The target is a YCII-related domain-containing protein from core chlorophytes: MASAAAAPPPTKYFLLEYKYVPDILEKRGPFRAAHIEGAKKQAEAGKMVLGGAFGESPEGALFVFRDTTAEEVEKFVQADPYVQNGLVPSWKIKPYAVVVGPHA

The starting design is an 89-residue minibinder: GPPVPPAEAEKRFEAAYMRARKRYLRLLEGTGYRREFAREADRIGDRIGRRIMRREGRITERELERLLRELDREARRVAERLLRRHRHR

Computed backbone of the complex, before any changes:
């Protein structure tokens, strides 16, 4: 049974943004190794394209996830020791459309 | 001695490092060096934390206590160096 090959569904990306507490640098140290390890596991699984902190304080973090669901990104958030220990008073998860760059 | 469960080792690392950072950040209050200390201390915590995690639940009480003392000792050295720099300004 032959049919024209269907195009694979578009890669689904999600943007995760954290807002950090103002004194994140003073507080993050005890949790940082586990936080980074969690992000590295996502990257090793092909699920995280980019993750990093922004702003000089820093003010927050931005993570670009791929080939995943909002529910899986939420699991990452809830497992993150930064979130568990009150360093991230708010976060947002949004579908993300990649239109330019090596991941488009 | 018997191994320390991984979740317990992680919580003890978190608590010990939190206490050490509070102590040395307080010592550096007013110096202008608190941010530099925090960033240097992150490197110490990343290294010690990774060594604990790499034991994969086989770390003994004695080994954990040794690593936690090393954590405080290294953080203190950074804080003392920065405090000396402040005093020579």
């Amino acid at each position: 049974m032959a049919s024209a090959a269907a195009a694979p569904p578009p890669t689904k990306y999600f943007l995760l943004e954290y807002k950090y507490v103002p004194d994140i640098l003073e507080k993050r140290g005890p949790f940082r190794a586990a936080h980074i390890e969690g992000a590295k596991k996502q990257a090793e699984a092909g699920k995280m394209v980019l993750g990093g902190a922004f702003g000089e304080s820093p003010e927050g973090a931005l993570f670009v996830f791929r080939d995943t669901t909002a529910e899986e990104v939420e699991k990452f958030v809830q497992a993150d020791p930064y979130v568990q220990n009150g360093l991230v008073p708010s976060w947002k998860i949004k579908p993300y459309a990649v239109v330019v760059g090596p991941h488009a | 001695g018997p191994p320390v469960p991984p979740a317990e080792a992680e919580k003890r690392f978190e608590a010990a490092y939190m206490r050490a950072r509070k102590r040395y950040l307080r010592l550096l209050e007013g110096t202008g060096y608190r941010r530099e200390f925090a960033r240097e201390a992150d490197r110490i915590g990343d290294r010690i934390g990774r060594r604990i995690m790499r034991r994969e639940g086989r770390i003994t009480e004695r080994e954990l206590e040794r690593l936690l003392r090393e954590l405080d000792r290294e953080a203190r050295r950074v804080a003392e160096r920065l405090l000396r720099r402040h005093r020579h300004r």

The site is a largely helical stretch of the target from Leu25 to Ala34, plus a loop at Glu56. Binder helix 1 lies over target Gly29, Pro30 and Phe31, while helix 2 covers target Leu25 and pairs with the charges of Glu26, Arg28 and Arg32. All structures and binding outcomes here are computed, and none is confirmed by measurement. Each design is made from the best so far, called the reference, and every change is in the binder.

Problem: Does changing phenylalanine 13 to valine, tyrosine 17 to isoleucine, arginine 34 to histidine and aspartate 46 to glutamine weaken or strengthen association?

Solution: It is predicted to weaken it. In the reference, Tyr17 rests on target Gly29 and Pro30, and Phe13 grazes that proline. Arg34 and Asp46 form salt bridges to target Glu26 and Arg32. Removing those charges may hurt, but the design cannot be placed reliably.

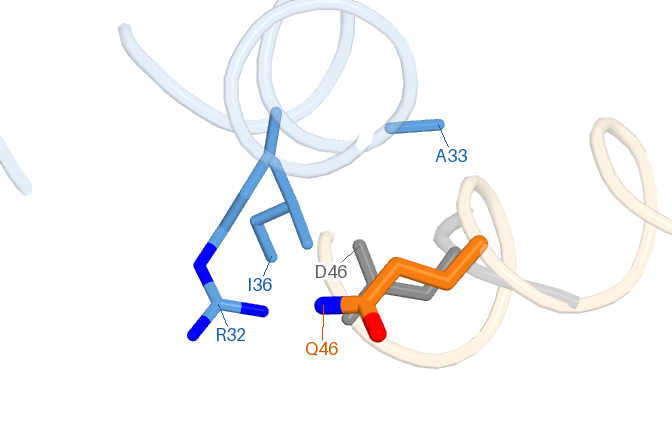
Aspartate 46 to glutamine, overlaid on the reference pose near target Arg32 and Ala33, with the old side chain gray, the new orange and target residues blue. The close-ups each come from a single predicted structure, whose polar contacts are dashed; a bond that most other predictions lack is treated as absent in the text.

Problem: Is binding lost with glutamate 10 to aspartate and arginine 50 to aspartate?

Solution: Yes, predicted binding declines. The original residues only brush target Ala34 and Ala33, respectively, and the new pose is uncertain, so contacts do not explain the loss.

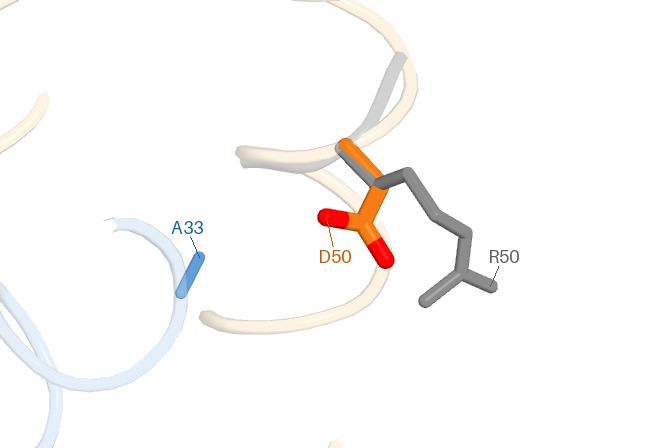
Arginine 50 to aspartate, overlaid on the reference pose beside target Ala33.

Problem: Only designs that improve binding merit the budget. Does glutamate 14 to tyrosine, with arginine 21 to aspartate and leucine 25 to tyrosine, qualify?

Solution: It doesn't; modelled binding goes down. All three helix 1 positions touch the target in the reference: Glu14 meets target Pro30 and Phe31, Arg21 hydrogen-bonds to the backbone of target Leu25, and binder Leu25 lies against target Glu26. No dependable pose shows what survives.

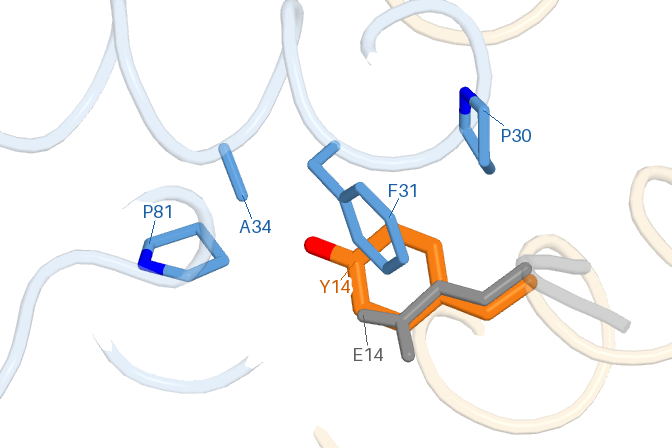
Glutamate 14 to tyrosine, near target Pro30 and Phe31.

Problem: Evaluate arginine 21 to asparagine with aspartate 42 to leucine.

Solution: The pair is predicted to underperform the reference. Asparagine may be too short for Arg21's backbone hydrogen bond, and leucine cannot replace Asp42's salt bridge to target Arg28. The new arrangement is unresolved.

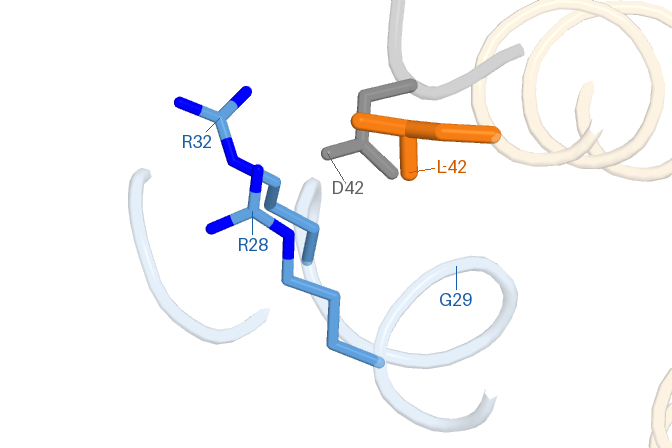
Aspartate 42 to leucine, near target Arg28 and Arg32.

Problem: If methionine 18 to alanine is adopted, is it worth keeping?

Solution: Yes, predicted binding improves, and this becomes the reference. Met18, on helix 1, presses against target Pro30 and Phe31, whereas alanine just grazes the proline. Less bulk may let the helix settle more comfortably.

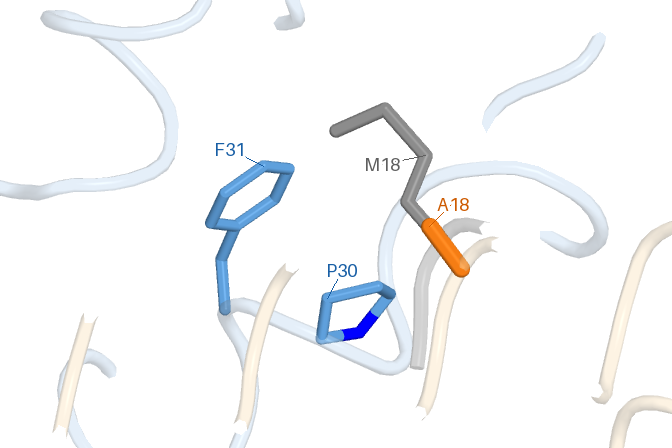
Methionine 18 to alanine, beside target Pro30 and Phe31.

Problem: Does glycine 49 to tyrosine weaken binding?

Solution: Yes, predicted binding falls sharply. Gly49, on helix 2, lies just within reach of target Ala33. A large ring may be hard to accommodate in this reference, though no reliable pose confirms that.

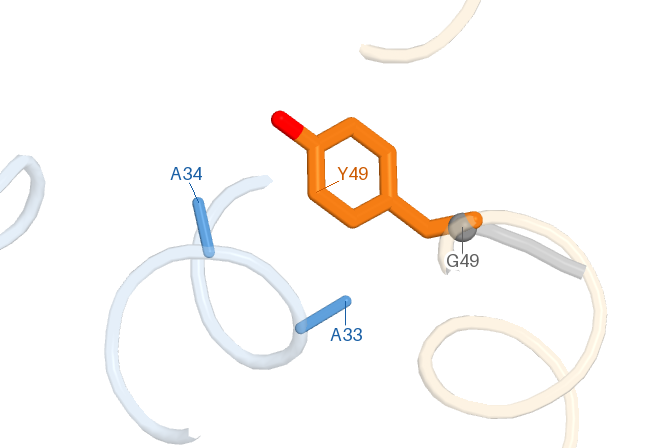
Glycine 49 to tyrosine, overlaid on the reference pose near target Ala33 and Ala34.

Problem: Does combining tyrosine 17 to methionine, alanine 18 to methionine, arginine 34 to tyrosine and aspartate 46 to serine weaken or strengthen association?

Solution: It greatly weakens computed association. The design restores the less favored Met18 and removes the charges paired with target Glu26 and Arg32. Both may contribute, but its placement is uncertain.

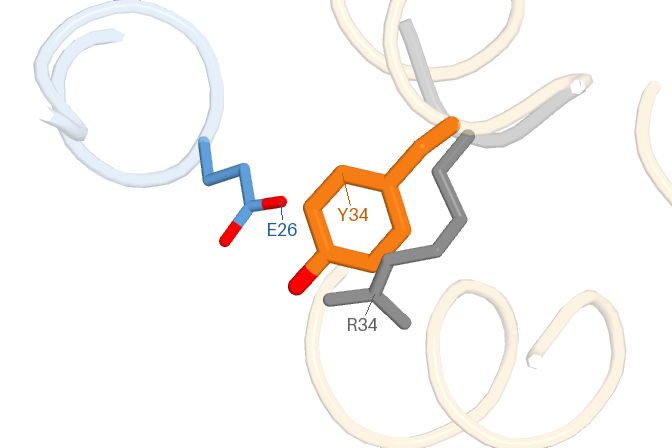
Arginine 34 to tyrosine, overlaid on the reference pose beside target Glu26.

Problem: Is binding lost with tyrosine 17 to arginine, arginine 21 to aspartate and glycine 49 to tyrosine?

Solution: No, a large gain is predicted, and all three enter the reference. Arg17 keeps the packing against target Gly29 and Pro30 and adds a hydrogen bond to that glycine's backbone. Asp21 gives up the bond to target Leu25. Tyr49 takes over target Ala33, Ala34 and Glu37 from binder Met53, and binder Asp42 gains a salt bridge to target Arg32. Since Tyr49 alone is harmful, its effect apparently depends on the accompanying changes.

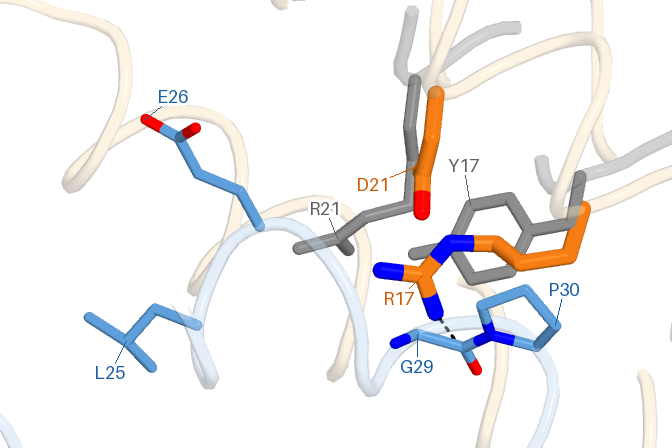
Arginine 21 to aspartate and tyrosine 17 to arginine, near target Leu25, Glu26, Gly29 and Pro30.

Problem: With a budget reserved for improved binding, does aspartate 42 to glycine plus arginine 50 to tryptophan qualify?

Solution: It doesn't; expected binding drops steeply. Tryptophan removes a positive charge near target Lys40, but glycine forfeits the salt bridges to target Arg28 and Arg32 and may loosen helix 2. Those costs plausibly dominate, although no trustworthy pose emerges.

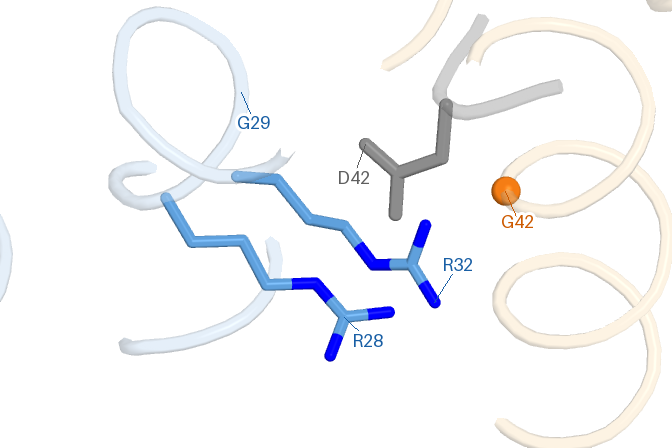
Aspartate 42 to glycine, near target Arg28 and Arg32.

Problem: Evaluate glutamate 14 to alanine with arginine 35 to lysine.

Solution: This design is predicted to outperform the reference and replaces it. Ala14 keeps contact with target Pro30 but leaves Phe31. Lys35 stays against target Leu25 without arginine's hydrogen bond to the target Glu56 backbone. These lost contacts do not explain the gain, though trimming near the proline echoes Ala18.

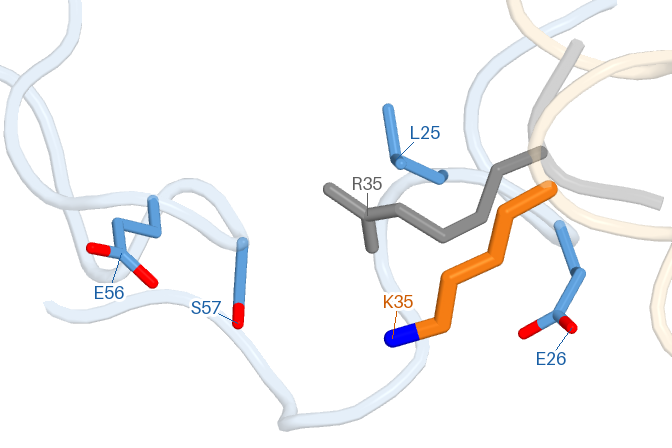
Arginine 35 to lysine, near target Leu25 and Glu56.

Problem: Would arginine 17 to alanine be worth keeping?

Solution: No, modelled binding declines greatly. Alanine still meets target Pro30 but loses both the packing and the hydrogen bond at Gly29. Glycine leaves its backbone accessible, which probably suits a long hydrogen-bond donor such as arginine.

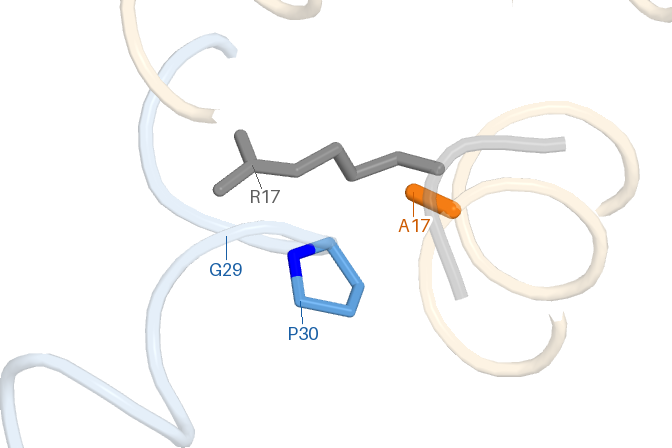
Arginine 17 to alanine, beside target Gly29 and Pro30.

Problem: Do arginine 17 to tyrosine, alanine 18 to leucine and tyrosine 49 to glycine together weaken binding?

Solution: Yes, severely in the prediction. Tyr17 and Leu18 both touch target Pro30, but the hydrogen bond to target Gly29 disappears, and Gly49 hardly reaches target Ala33. The binder shifts, gaining contacts through its Glu10, Phe13 and Met53, while its Leu25 and Arg34 leave target Glu26 and its Lys35 leaves target Leu25.

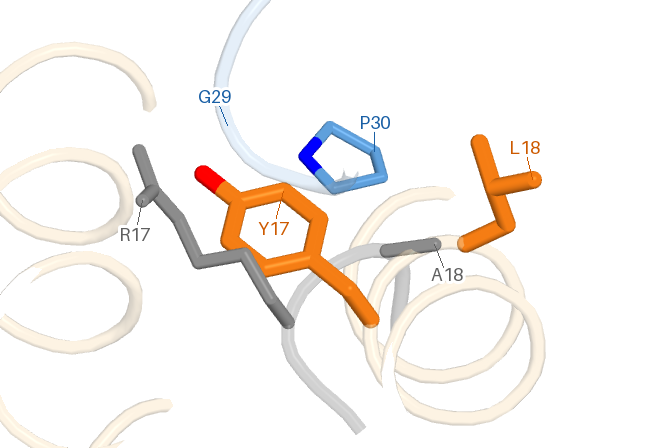
Arginine 17 to tyrosine and alanine 18 to leucine, beside target Gly29 and Pro30.

Problem: Does aspartate 21 to glutamate with arginine 39 to isoleucine weaken or strengthen association?

Solution: It is predicted to weaken it greatly. Position 21 only skims the target either way. Arg39, despite lying near target Arg28, covers target Leu25 and hydrogen-bonds to the Glu56 backbone. Isoleucine makes no lasting contact, so it is the likelier cause.

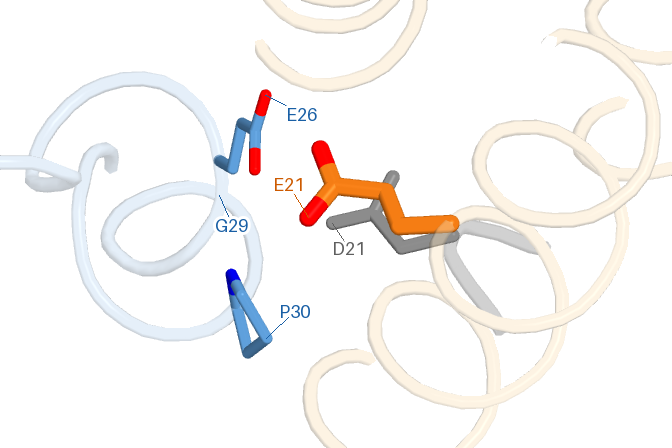
Aspartate 21 to glutamate, near target Glu26, Gly29 and Pro30.

Problem: Is binding lost with aspartate 46 to asparagine?

Solution: Yes, computed binding declines. Asparagine rests against target Ala33 but loses the salt bridge to Arg32. The two side chains are similar in size, which points to charge as what matters.

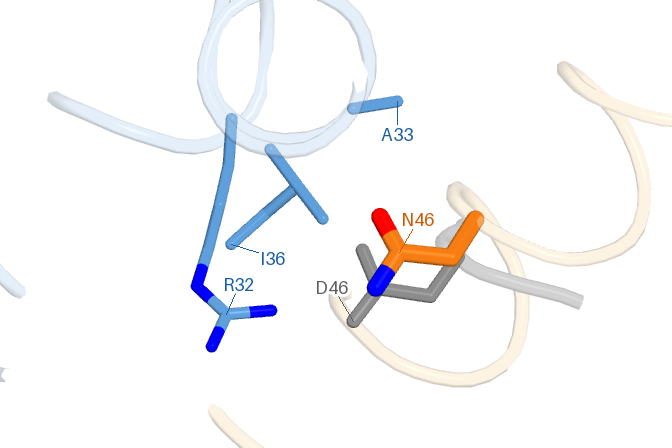
Aspartate 46 to asparagine, near target Arg32, Ala33 and Ile36.

Problem: If the budget covers only gains in binding, does arginine 34 to lysine qualify?

Solution: It doesn't; predicted binding is about flat, and the reference stays. Lysine preserves the salt bridge to target Glu26, suggesting that either positive residue serves. Binder Tyr49 loses contact with target Ala34 at no evident cost.

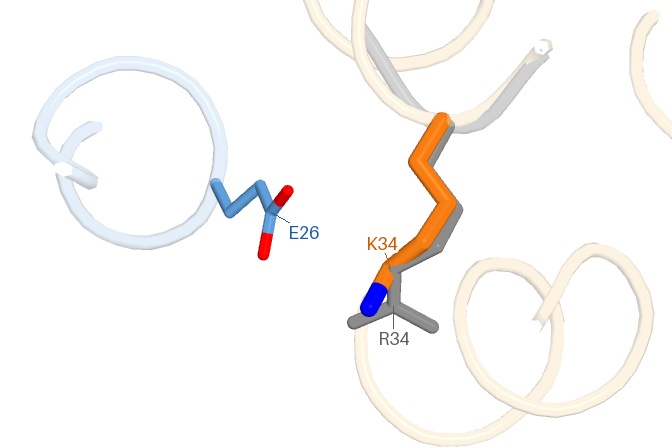
Arginine 34 to lysine, beside target Glu26.

Problem: Evaluate valine 4 to leucine, glutamate 10 to leucine, arginine 34 to lysine and tyrosine 49 to serine together.

Solution: They are predicted to outperform the reference, and all are kept. Leu4, in a loop, has no stable target contact. Leu10 brushes target Ala33 and Glu37, and Lys34 adds packing to its salt bridge with target Glu26. Ser49 gives up most of tyrosine's contact, binder Met53 returns to target Glu37, and binder Ala14 loses its packing against target Pro30. No single change can take the credit.

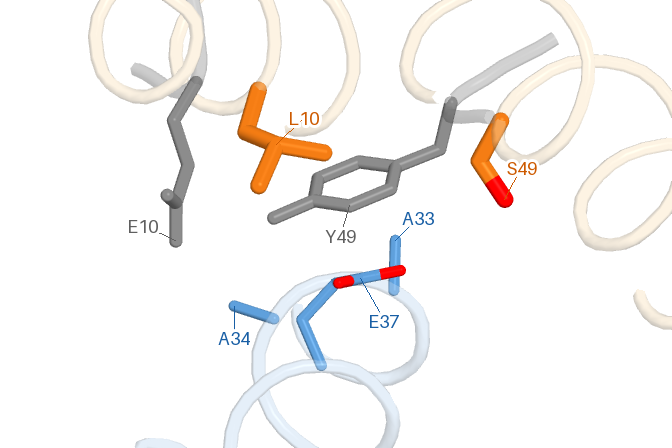
Tyrosine 49 to serine and glutamate 10 to leucine, near target Ala33, Ala34 and Glu37.

This last design is the best overall, with a confidently modelled interface and far better predicted binding than the start: GPPLPPAEALKRFAAARARADKRYLRLLEGTGYKKEFAREADRIGDRISRRIMRREGRITERELERLLRELDREARRVAERLLRRHRHR

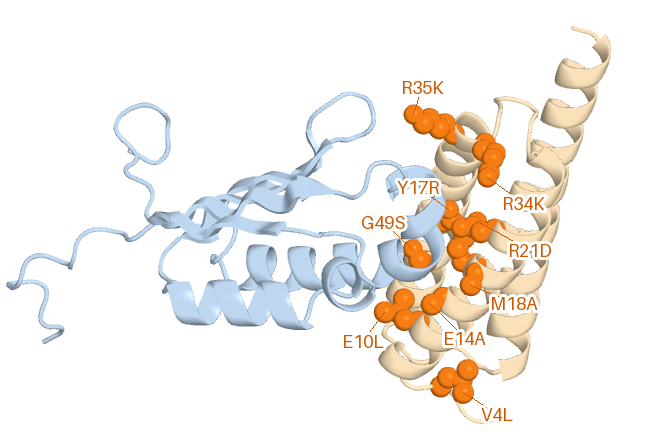
The final complex, with the target pale blue, the binder pale orange and side chains that differ from the start as orange spheres.

On binder helix 2, the predictions favor complementary charges: aspartates at 42 and 46 facing target Arg28 and Arg32, and lysine or arginine at 34 facing target Glu26. Binder Lys35, Ala38 and Arg39 cover target Leu25, with the long arginine also reaching the target Glu56 backbone.

On helix 1, they favor arginine at 17 across target Gly29 and Pro30, although its hydrogen bond is not seen in the final model, and a small residue at 18. Binder Phe13, Leu25 and Met53 complete the interface against target Ala33, Glu26 and Glu37, respectively.

The predictions argue against neutralizing Asp46, trimming Arg17 to alanine or adding bulk at 18. On evidence from combined changes only, they also discourage replacing Asp42 or Arg39. Tyrosine at 49 is dispensable, and its effect depends on the rest of the design.